Nanobody variants against a bacterial DUF5655 domain-containing protein

A tryptophan set in a β-strand was the most distinctive residue of the site on this target, a bacterial DUF5655 domain-containing protein. Around it lay other aromatic side chains, histidines and arginines, with loops at the edges. All structures and effects described here are predictions from models, and none was tested experimentally.

Target sequence: MPTASNKMIGDFSGKPASAAMYTAIESYVMSLGAVTKHLTAQVSFSVNRKFLWVWAYEKTADGTLFLNVRLDRSMEDPHFHRVDQVSANRWNHHVVVKTMEAAESGWLRDLIRAGHEFAAQ

Starting nanobody: QVQLVESGGGLVQAGGSLRLSCAASGITSDIFGDAWYRQDPGKQRALVARIYFFGETDYDDSVKGRFTISRDNAKNTVHLQMNSLKPEDTAVYYCNAQDWDDDAEYWGQGTQVTVSS

A model of the two together, with the target as the first chain:
Amino acid sequence: MPTASNKMIGDFSGKPASAAMYTAIESYVMSLGAVTKHLTAQVSFSVNRKFLWVWAYEKTADGTLFLNVRLDRSMEDPHFHRVDQVSANRWNHHVVVKTMEAAESGWLRDLIRAGHEFAAQ
Amino acid sequence: QVQLVESGGGLVQAGGSLRLSCAASGITSDIFGDAWYRQDPGKQRALVARIYFFGETDYDDSVKGRFTISRDNAKNTVHLQMNSLKPEDTAVYYCNAQDWDDDAEYWGQGTQVTVSS
């Protein structure tokens, strides 16, 4: 059972800045090809496996989004809020996006593309 | 394939305290969020407390200021500290976890909390 406080973040109607940032991210990730979007407790994206999760909590300020990008390797970068190994060859890379500039950044797009390449394998 | 095991329930006098623990095993670094629910006879499970992946918490109004949820990432354990217990807190308490891969929910077996007047 998804809980009421794990709202479906694909509906950002109450957070217009977050919605705009999400749309920019969605547009880019869908342009990579063969991507399936999933709407559950978070918005997630897959090819042969899931590689990108996007969400916000009810109390998260407008203009903040949380991202998790899964890769088959760990990366070190000051942009990551947190990197967790989740299995022998899977790492979750967490990014907090707080501006439209960051949401459209080449850095974030490169990260999402790396996730897509991992998911396509 | 996460398994959750609750402990720490029991009988306590009103005004007392209990600490519930929920130990997770299996692929536990894959858990997105954790919660405690309670179940009264004949009713659906109701949220008591939740802790999100980055530590934000949420509580049912009836327990605010009395109960505290916390997570020990090193031990893969979630706790519910229950202070100032009242007879109306009597219920079966279940821990719940949701993972990233499947959006699946996992439930423990439940632990009985009984608060005597």

Residues are numbered sequentially along each chain, not by an antibody scheme. Each variant was made from the best design so far and compared with it.

The first variant was W100D, and in a word, its predicted binding was worse. The nanobody's W100, in CDR3, had lain against the target's W53, W55, N68 and H94, with a backbone hydrogen bond to W53. With aspartate there, the complex could not be modelled reliably. A small charged side chain probably could not replace a broad ring on this aromatic surface. The starting design was kept.

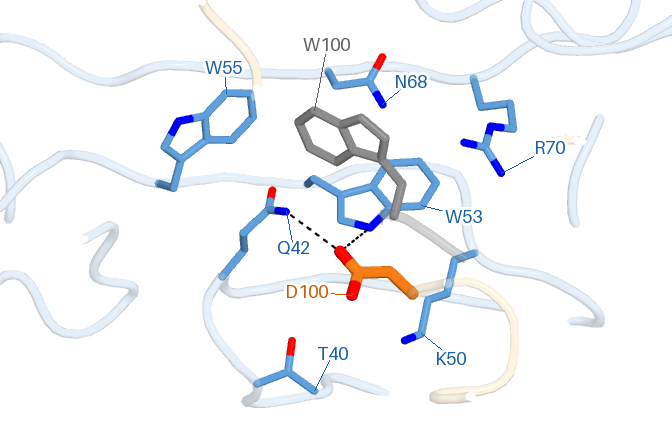
W100D near the target's W53, W55 and N68, with the old side chain in gray, the new one in orange and target residues in blue. Each close-up shows one of several predicted models, with close polar atoms joined by dashes; a bond that most other predictions lack is treated as absent in the text.

With D30N and E105D, binding was predicted to be much stronger. In CDR1, D30 had formed a salt bridge with the target's R70, whereas the neutral N30 hydrogen-bonded to R70 and rested against the target's V86. Position 105, in CDR3, had no lasting contact in either form. The nanobody also shifted, and its D102 took over from D103 in pairing with the target's T40 and K50. Neither replacement could be credited alone, and both were carried forward.

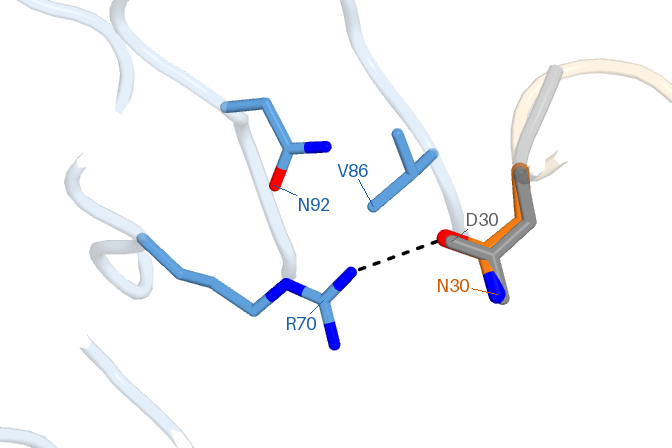
D30N with the target's R70, V86 and N92.

N30M, Y52F, F53Y and E56I were evaluated together, and the prediction was strongly unfavorable. Methionine removed the amide that had bonded to the target's R70. In CDR2, Y52 and E56 had lain against the target's Y57, and F53 against its R82 and H94. No dependable model of the complex emerged, so the loss could not be traced to one replacement, and the variant was dropped.

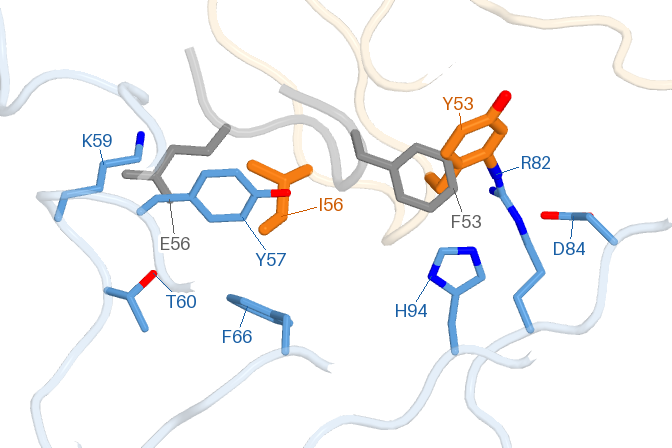
F53Y and E56I near the target's Y57, R82 and H94.

The modelled result for F53Y with F54Q was, in short, far worse. These neighboring CDR2 phenylalanines had covered adjoining patches, F53 on the target's R82 and H94, and F54 on its W55, F66, H81 and H94. The variant had no reliable placement and was discarded. Making both positions more polar, and removing one ring, plausibly spoiled the fit to this ring-rich surface.

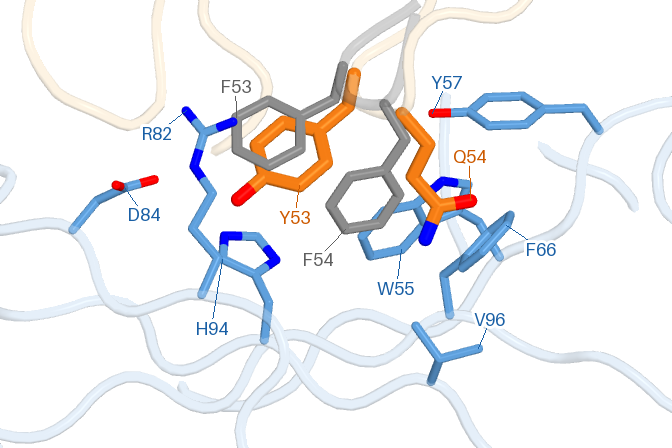
F53Y and F54Q, with the variant laid onto the earlier design's pose, near the target's W55, F66, R82 and H94.

In the variant with E56I and D58E, both in CDR2, predicted binding was stronger. Isoleucine lay against the target's Y57 as glutamate had, but offered the ring a nonpolar partner. D58 had made no lasting contact, while the longer E58 reached the target's K7 in a salt bridge. Small contacts elsewhere came and went, with the nanobody's F53 replacing F54 against the target's W55. Either replacement might have helped, and the pair entered the best design so far.

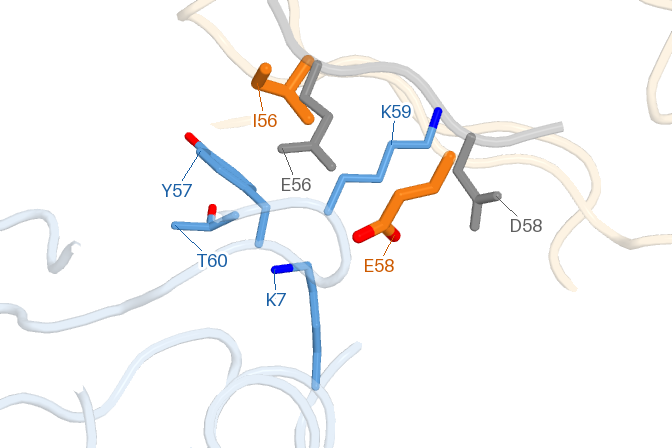
E56I and D58E with the target's K7, Y57, K59 and T60.

For F53Y with A104D, the computed verdict was strongly unfavorable. Y53 hydrogen-bonded to the target's R82, D84 and H94, but lost the contact F53 had made with the target's W55. Position 104, in CDR3, stayed clear of the target as either residue, and the salt bridge from the nanobody's E58 to the target's K7 disappeared. Despite its new hydrogen bonds, the variant was not kept.

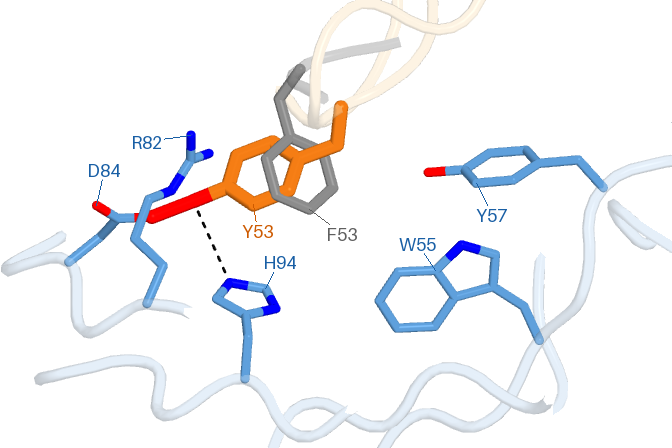
F53Y with the target's W55, R82, D84 and H94.

F53Y on its own could be summed up as far worse in predicted binding. The hydroxyl-bearing Y53 again bonded to the target's R82, D84 and H94 and no longer touched its W55. This replacement was thus enough for a large loss, and it may have contributed in each earlier variant that carried it. The contacts did not clearly explain why, though burying a hydroxyl can cost more in lost water interactions than its new bonds repay. F53 stayed.

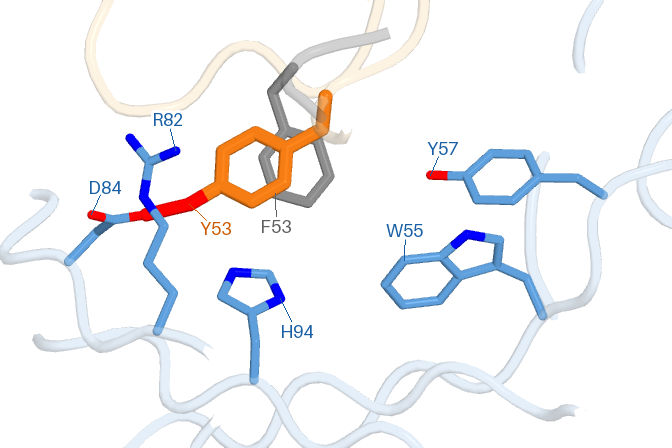
F53Y as a single replacement, with the target's W55, Y57, R82, D84 and H94.

With I56Y and D101Y, the nanobody was expected to bind much more weakly. Y56 extended from the target's Y57 to its T60 and F66. In CDR3, Y101 gave up the aspartate's salt bridge with the target's R70 and, as the nanobody shifted, settled against the target's Q42, W53, W55, N68, N92 and H94. This was largely the patch that W100 had occupied. The broader contacts apparently did not offset the rearrangement or the lost charge pair, and neither tyrosine was kept.

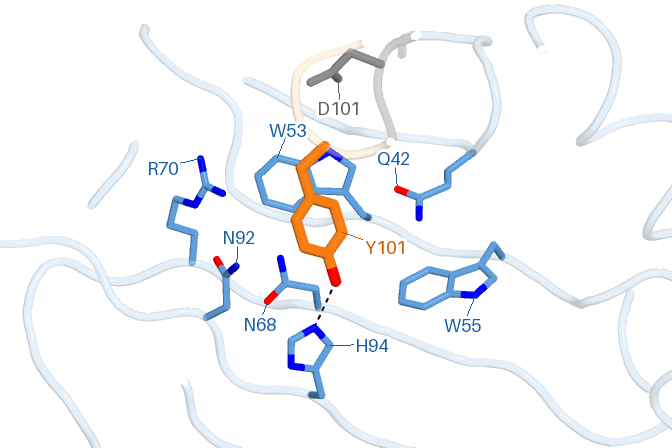
D101Y, with the old binder laid onto the new pose, among the target's W53, W55, R70 and H94.

Q98I and W100M, both in CDR3, were assessed next, and the prediction was strongly unfavorable. Q98 had only grazed the target's A4, while W100 had covered its Q42, W53, W55, N68 and H94. The complex could no longer be placed with confidence. Methionine is hydrophobic but flexible and has no flat face, making the lost ring the likelier cause, although Q98I could not be excluded. Both were dropped.

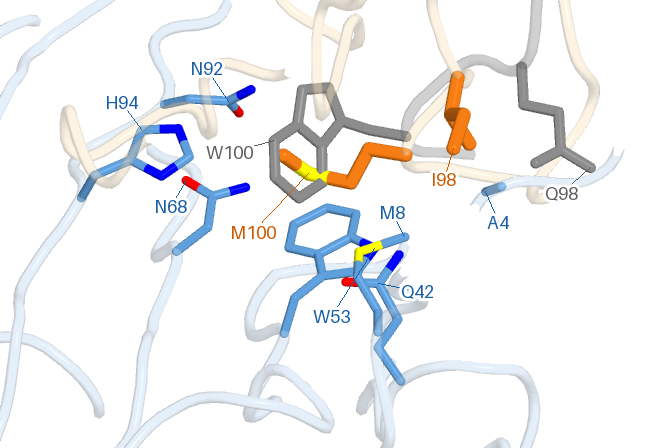
W100M and Q98I near the target's A4, Q42, W53 and H94.

In a word, F32A was worse in the prediction. The CDR1 ring had rested on the target's loop residues A41 and Q42, and alanine was too short to keep those contacts. The nanobody's F53 also lost touch with the target's W55, and its W100 with the target's N68, suggesting that F32 helped seat the other loops. The phenylalanine was retained.

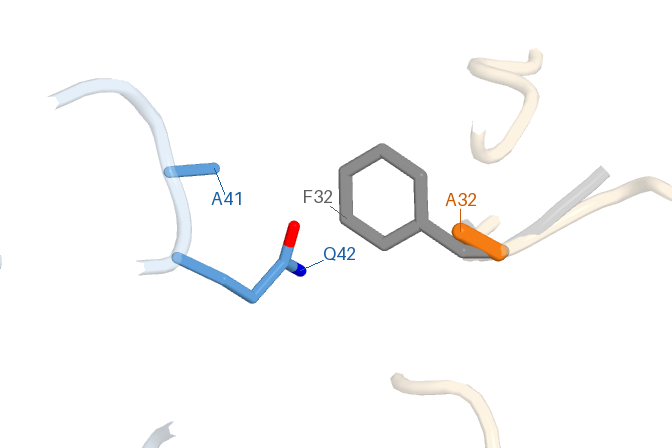
F32A beside the target's A41 and Q42.

In the F32I and D101T variant, modelled binding was much weaker. These replacements removed both the ring on the target's A41 and Q42 and the negative charge paired with its R70. No trustworthy arrangement of the complex was found, so their effects could not be separated. The best design so far was unchanged.

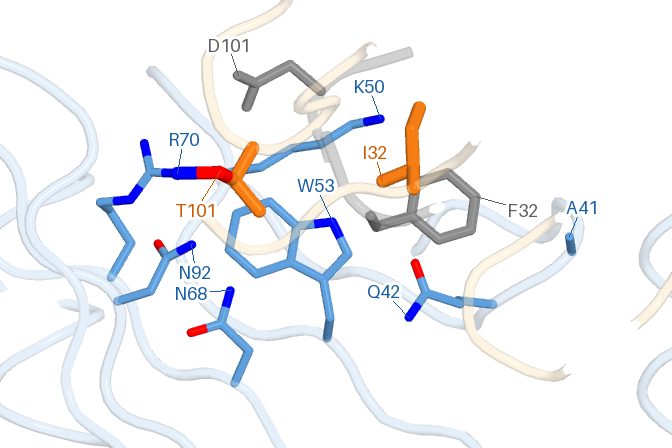
D101T and F32I near the target's A41, Q42 and R70.

F32L was evaluated alone, and the computed call was strongly unfavorable. Leucine only brushed the target's Q42 and lost its A41. Hydrophobicity alone therefore seemed insufficient here, and the reach and flat shape of phenylalanine probably mattered. The contacts did not explain why leucine cost more than alanine. F32 again stayed.

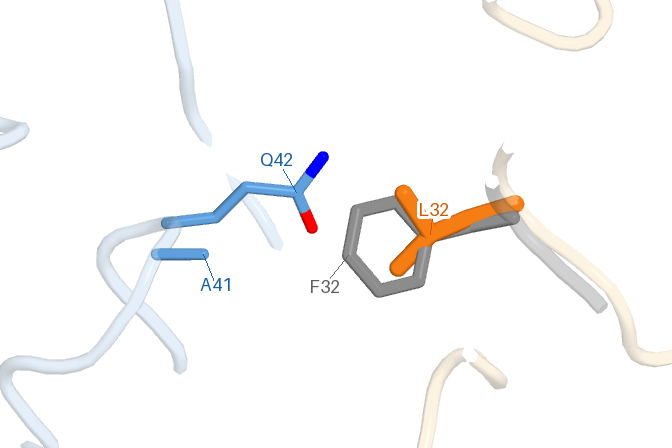
F32L beside the target's A41 and Q42.

Put in one word, the prediction for W100F was better. The smaller ring still lay against the target's Q42, W53, W55 and H94 and kept the backbone hydrogen bond to W53, giving up only N68. In CDR1, S29 bonded to the backbone of the target's Q85, N30 bonded to its N92, and F32 reached its I9, while CDR2 lost some packing. Phenylalanine may have preserved the aromatic fit while letting CDR1 settle closer. It became part of the best design so far.

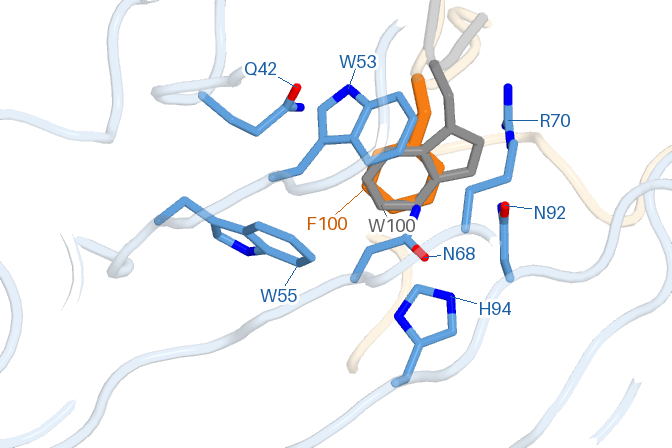
W100F among the target's Q42, W53, W55, N68 and H94.

With G55D and F100W, predicted binding was much weaker. The restored tryptophan regained the target's N68, but the nanobody's N30 lost the target's N92, and its F32 lost the target's I9 and W55. Position 55, in CDR2, made no lasting contact either way. The drop exceeded the earlier gain from W100F, hinting that the loop also needed glycine's backbone freedom, though G55D was not tested alone. Neither replacement was kept.

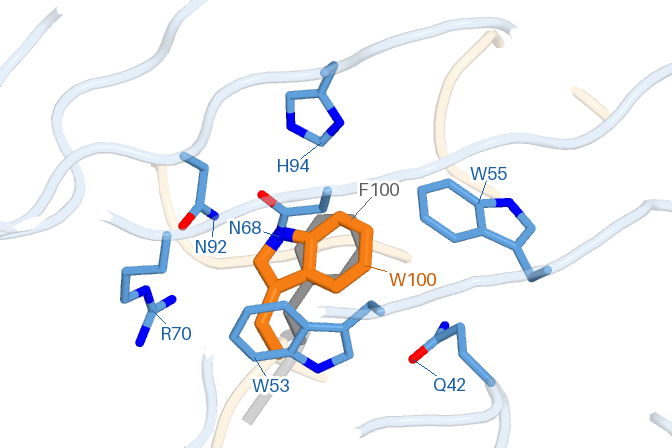
F100W among the target's W53, W55, N68 and N92.

The combination of F32L, T57R, F100L and D105G received a strongly unfavorable prediction. The nanobody's F32 and F100 had both touched the target's Q42 and W55. Its T57 had made a backbone hydrogen bond to the target's K59, and its D105 had bonded to the backbone of the target's A4. The variant gave no credible model and was dropped. Losing both rings was a plausible cause, especially as F32L had been costly alone.

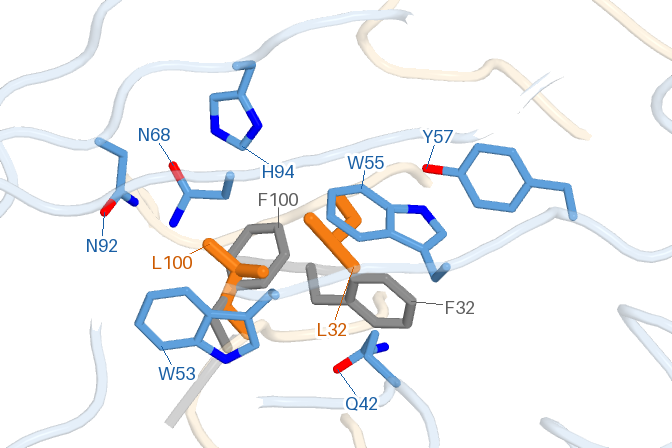
F100L and F32L near the target's Q42, W53, W55 and H94.

Y52D, F53R, F54Y and Q98I were, in sum, far worse in predicted binding. D52 stayed against the target's Y57 and hydrogen-bonded to it. R53 formed a salt bridge with the target's D84, but lost the phenylalanine's packing and sat close to the like-charged R82. Y54 bonded to the target's H94 while losing its Y57 and V96, and I98 lost a faint contact with the target's A4 and S5. Repulsion and poorer packing may have outweighed the new polar bonds. None was carried forward.

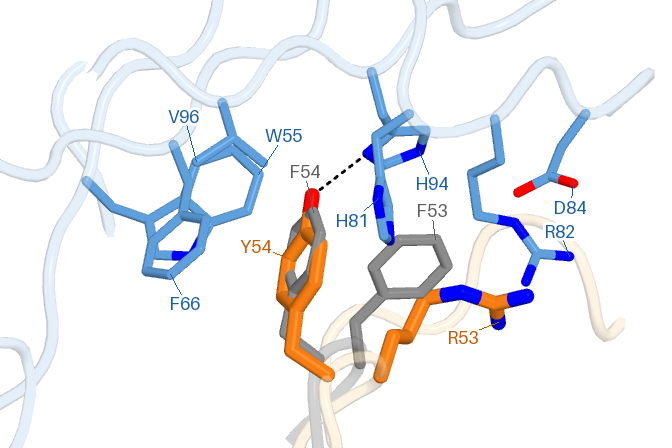
F54Y and F53R with the target's F66, H81, R82, D84 and H94.

In the variant with S29T, I56V, N96Q and D105E, binding was predicted to be stronger. T29 kept serine's contact with the target's D84 and its hydrogen bond to the backbone of the target's Q85. The smaller V56 stayed on the target's Y57 and exchanged its K59 and T60 for N6. In CDR3, Q96 and E105 no longer touched the target's A4. The nanobody shifted, bringing F32 and Y52 against the target's M8, and F32 against its A41. No single replacement accounted for the gain, and all were kept.

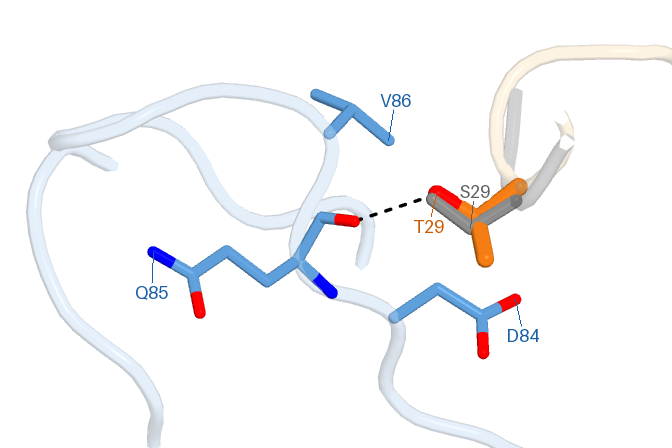
S29T with the target's D84, Q85 and V86.

That variant was the best overall, with a confidently modelled interface and far better predicted binding than the start. It carried S29T, D30N, E56V, D58E, N96Q and W100F, with position 105 back at glutamate.

Final nanobody: QVQLVESGGGLVQAGGSLRLSCAASGITTNIFGDAWYRQDPGKQRALVARIYFFGVTEYDDSVKGRFTISRDNAKNTVHLQMNSLKPEDTAVYYCQAQDFDDDAEYWGQGTQVTVSS

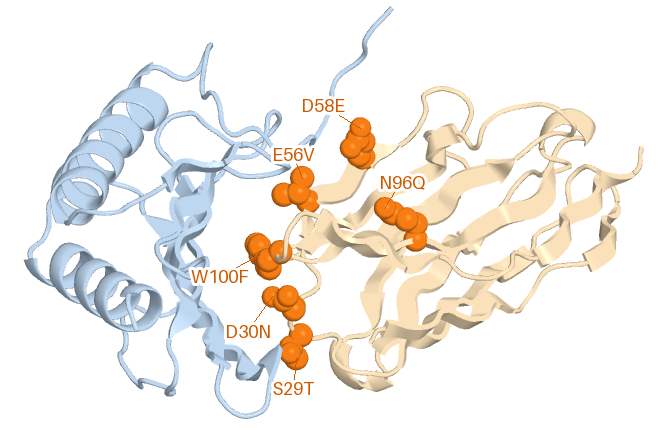
The whole final complex, with the target in pale blue, the nanobody in pale orange and side chains that differ from the start as orange spheres.

The predictions favored an interface built on the nanobody's phenylalanines: F100 against the target's W53, W55 and H94, F32 against its A41 and Q42, F53 against its R82 and H94, and F54 against its W55, F66 and H81. Single replacements supported this choice at 32, 53 and 100, while 54 was changed only in combination. Around this core, the best design placed a neutral amide at 30 and an aspartate at 101 by the target's R70, an aspartate at 102 by its K50, a small hydroxyl side chain at 29 by its Q85 backbone, and a compact nonpolar residue at 56 on its Y57. Those preferences were less firmly established. The predictions argued against non-aromatic residues at 32 or 100, a hydroxyl at 53 and, more tentatively, a positive charge at 53 or the loss of D101 or G55. Extra hydrogen bonds did not improve predicted binding when they came at the expense of the core's packing.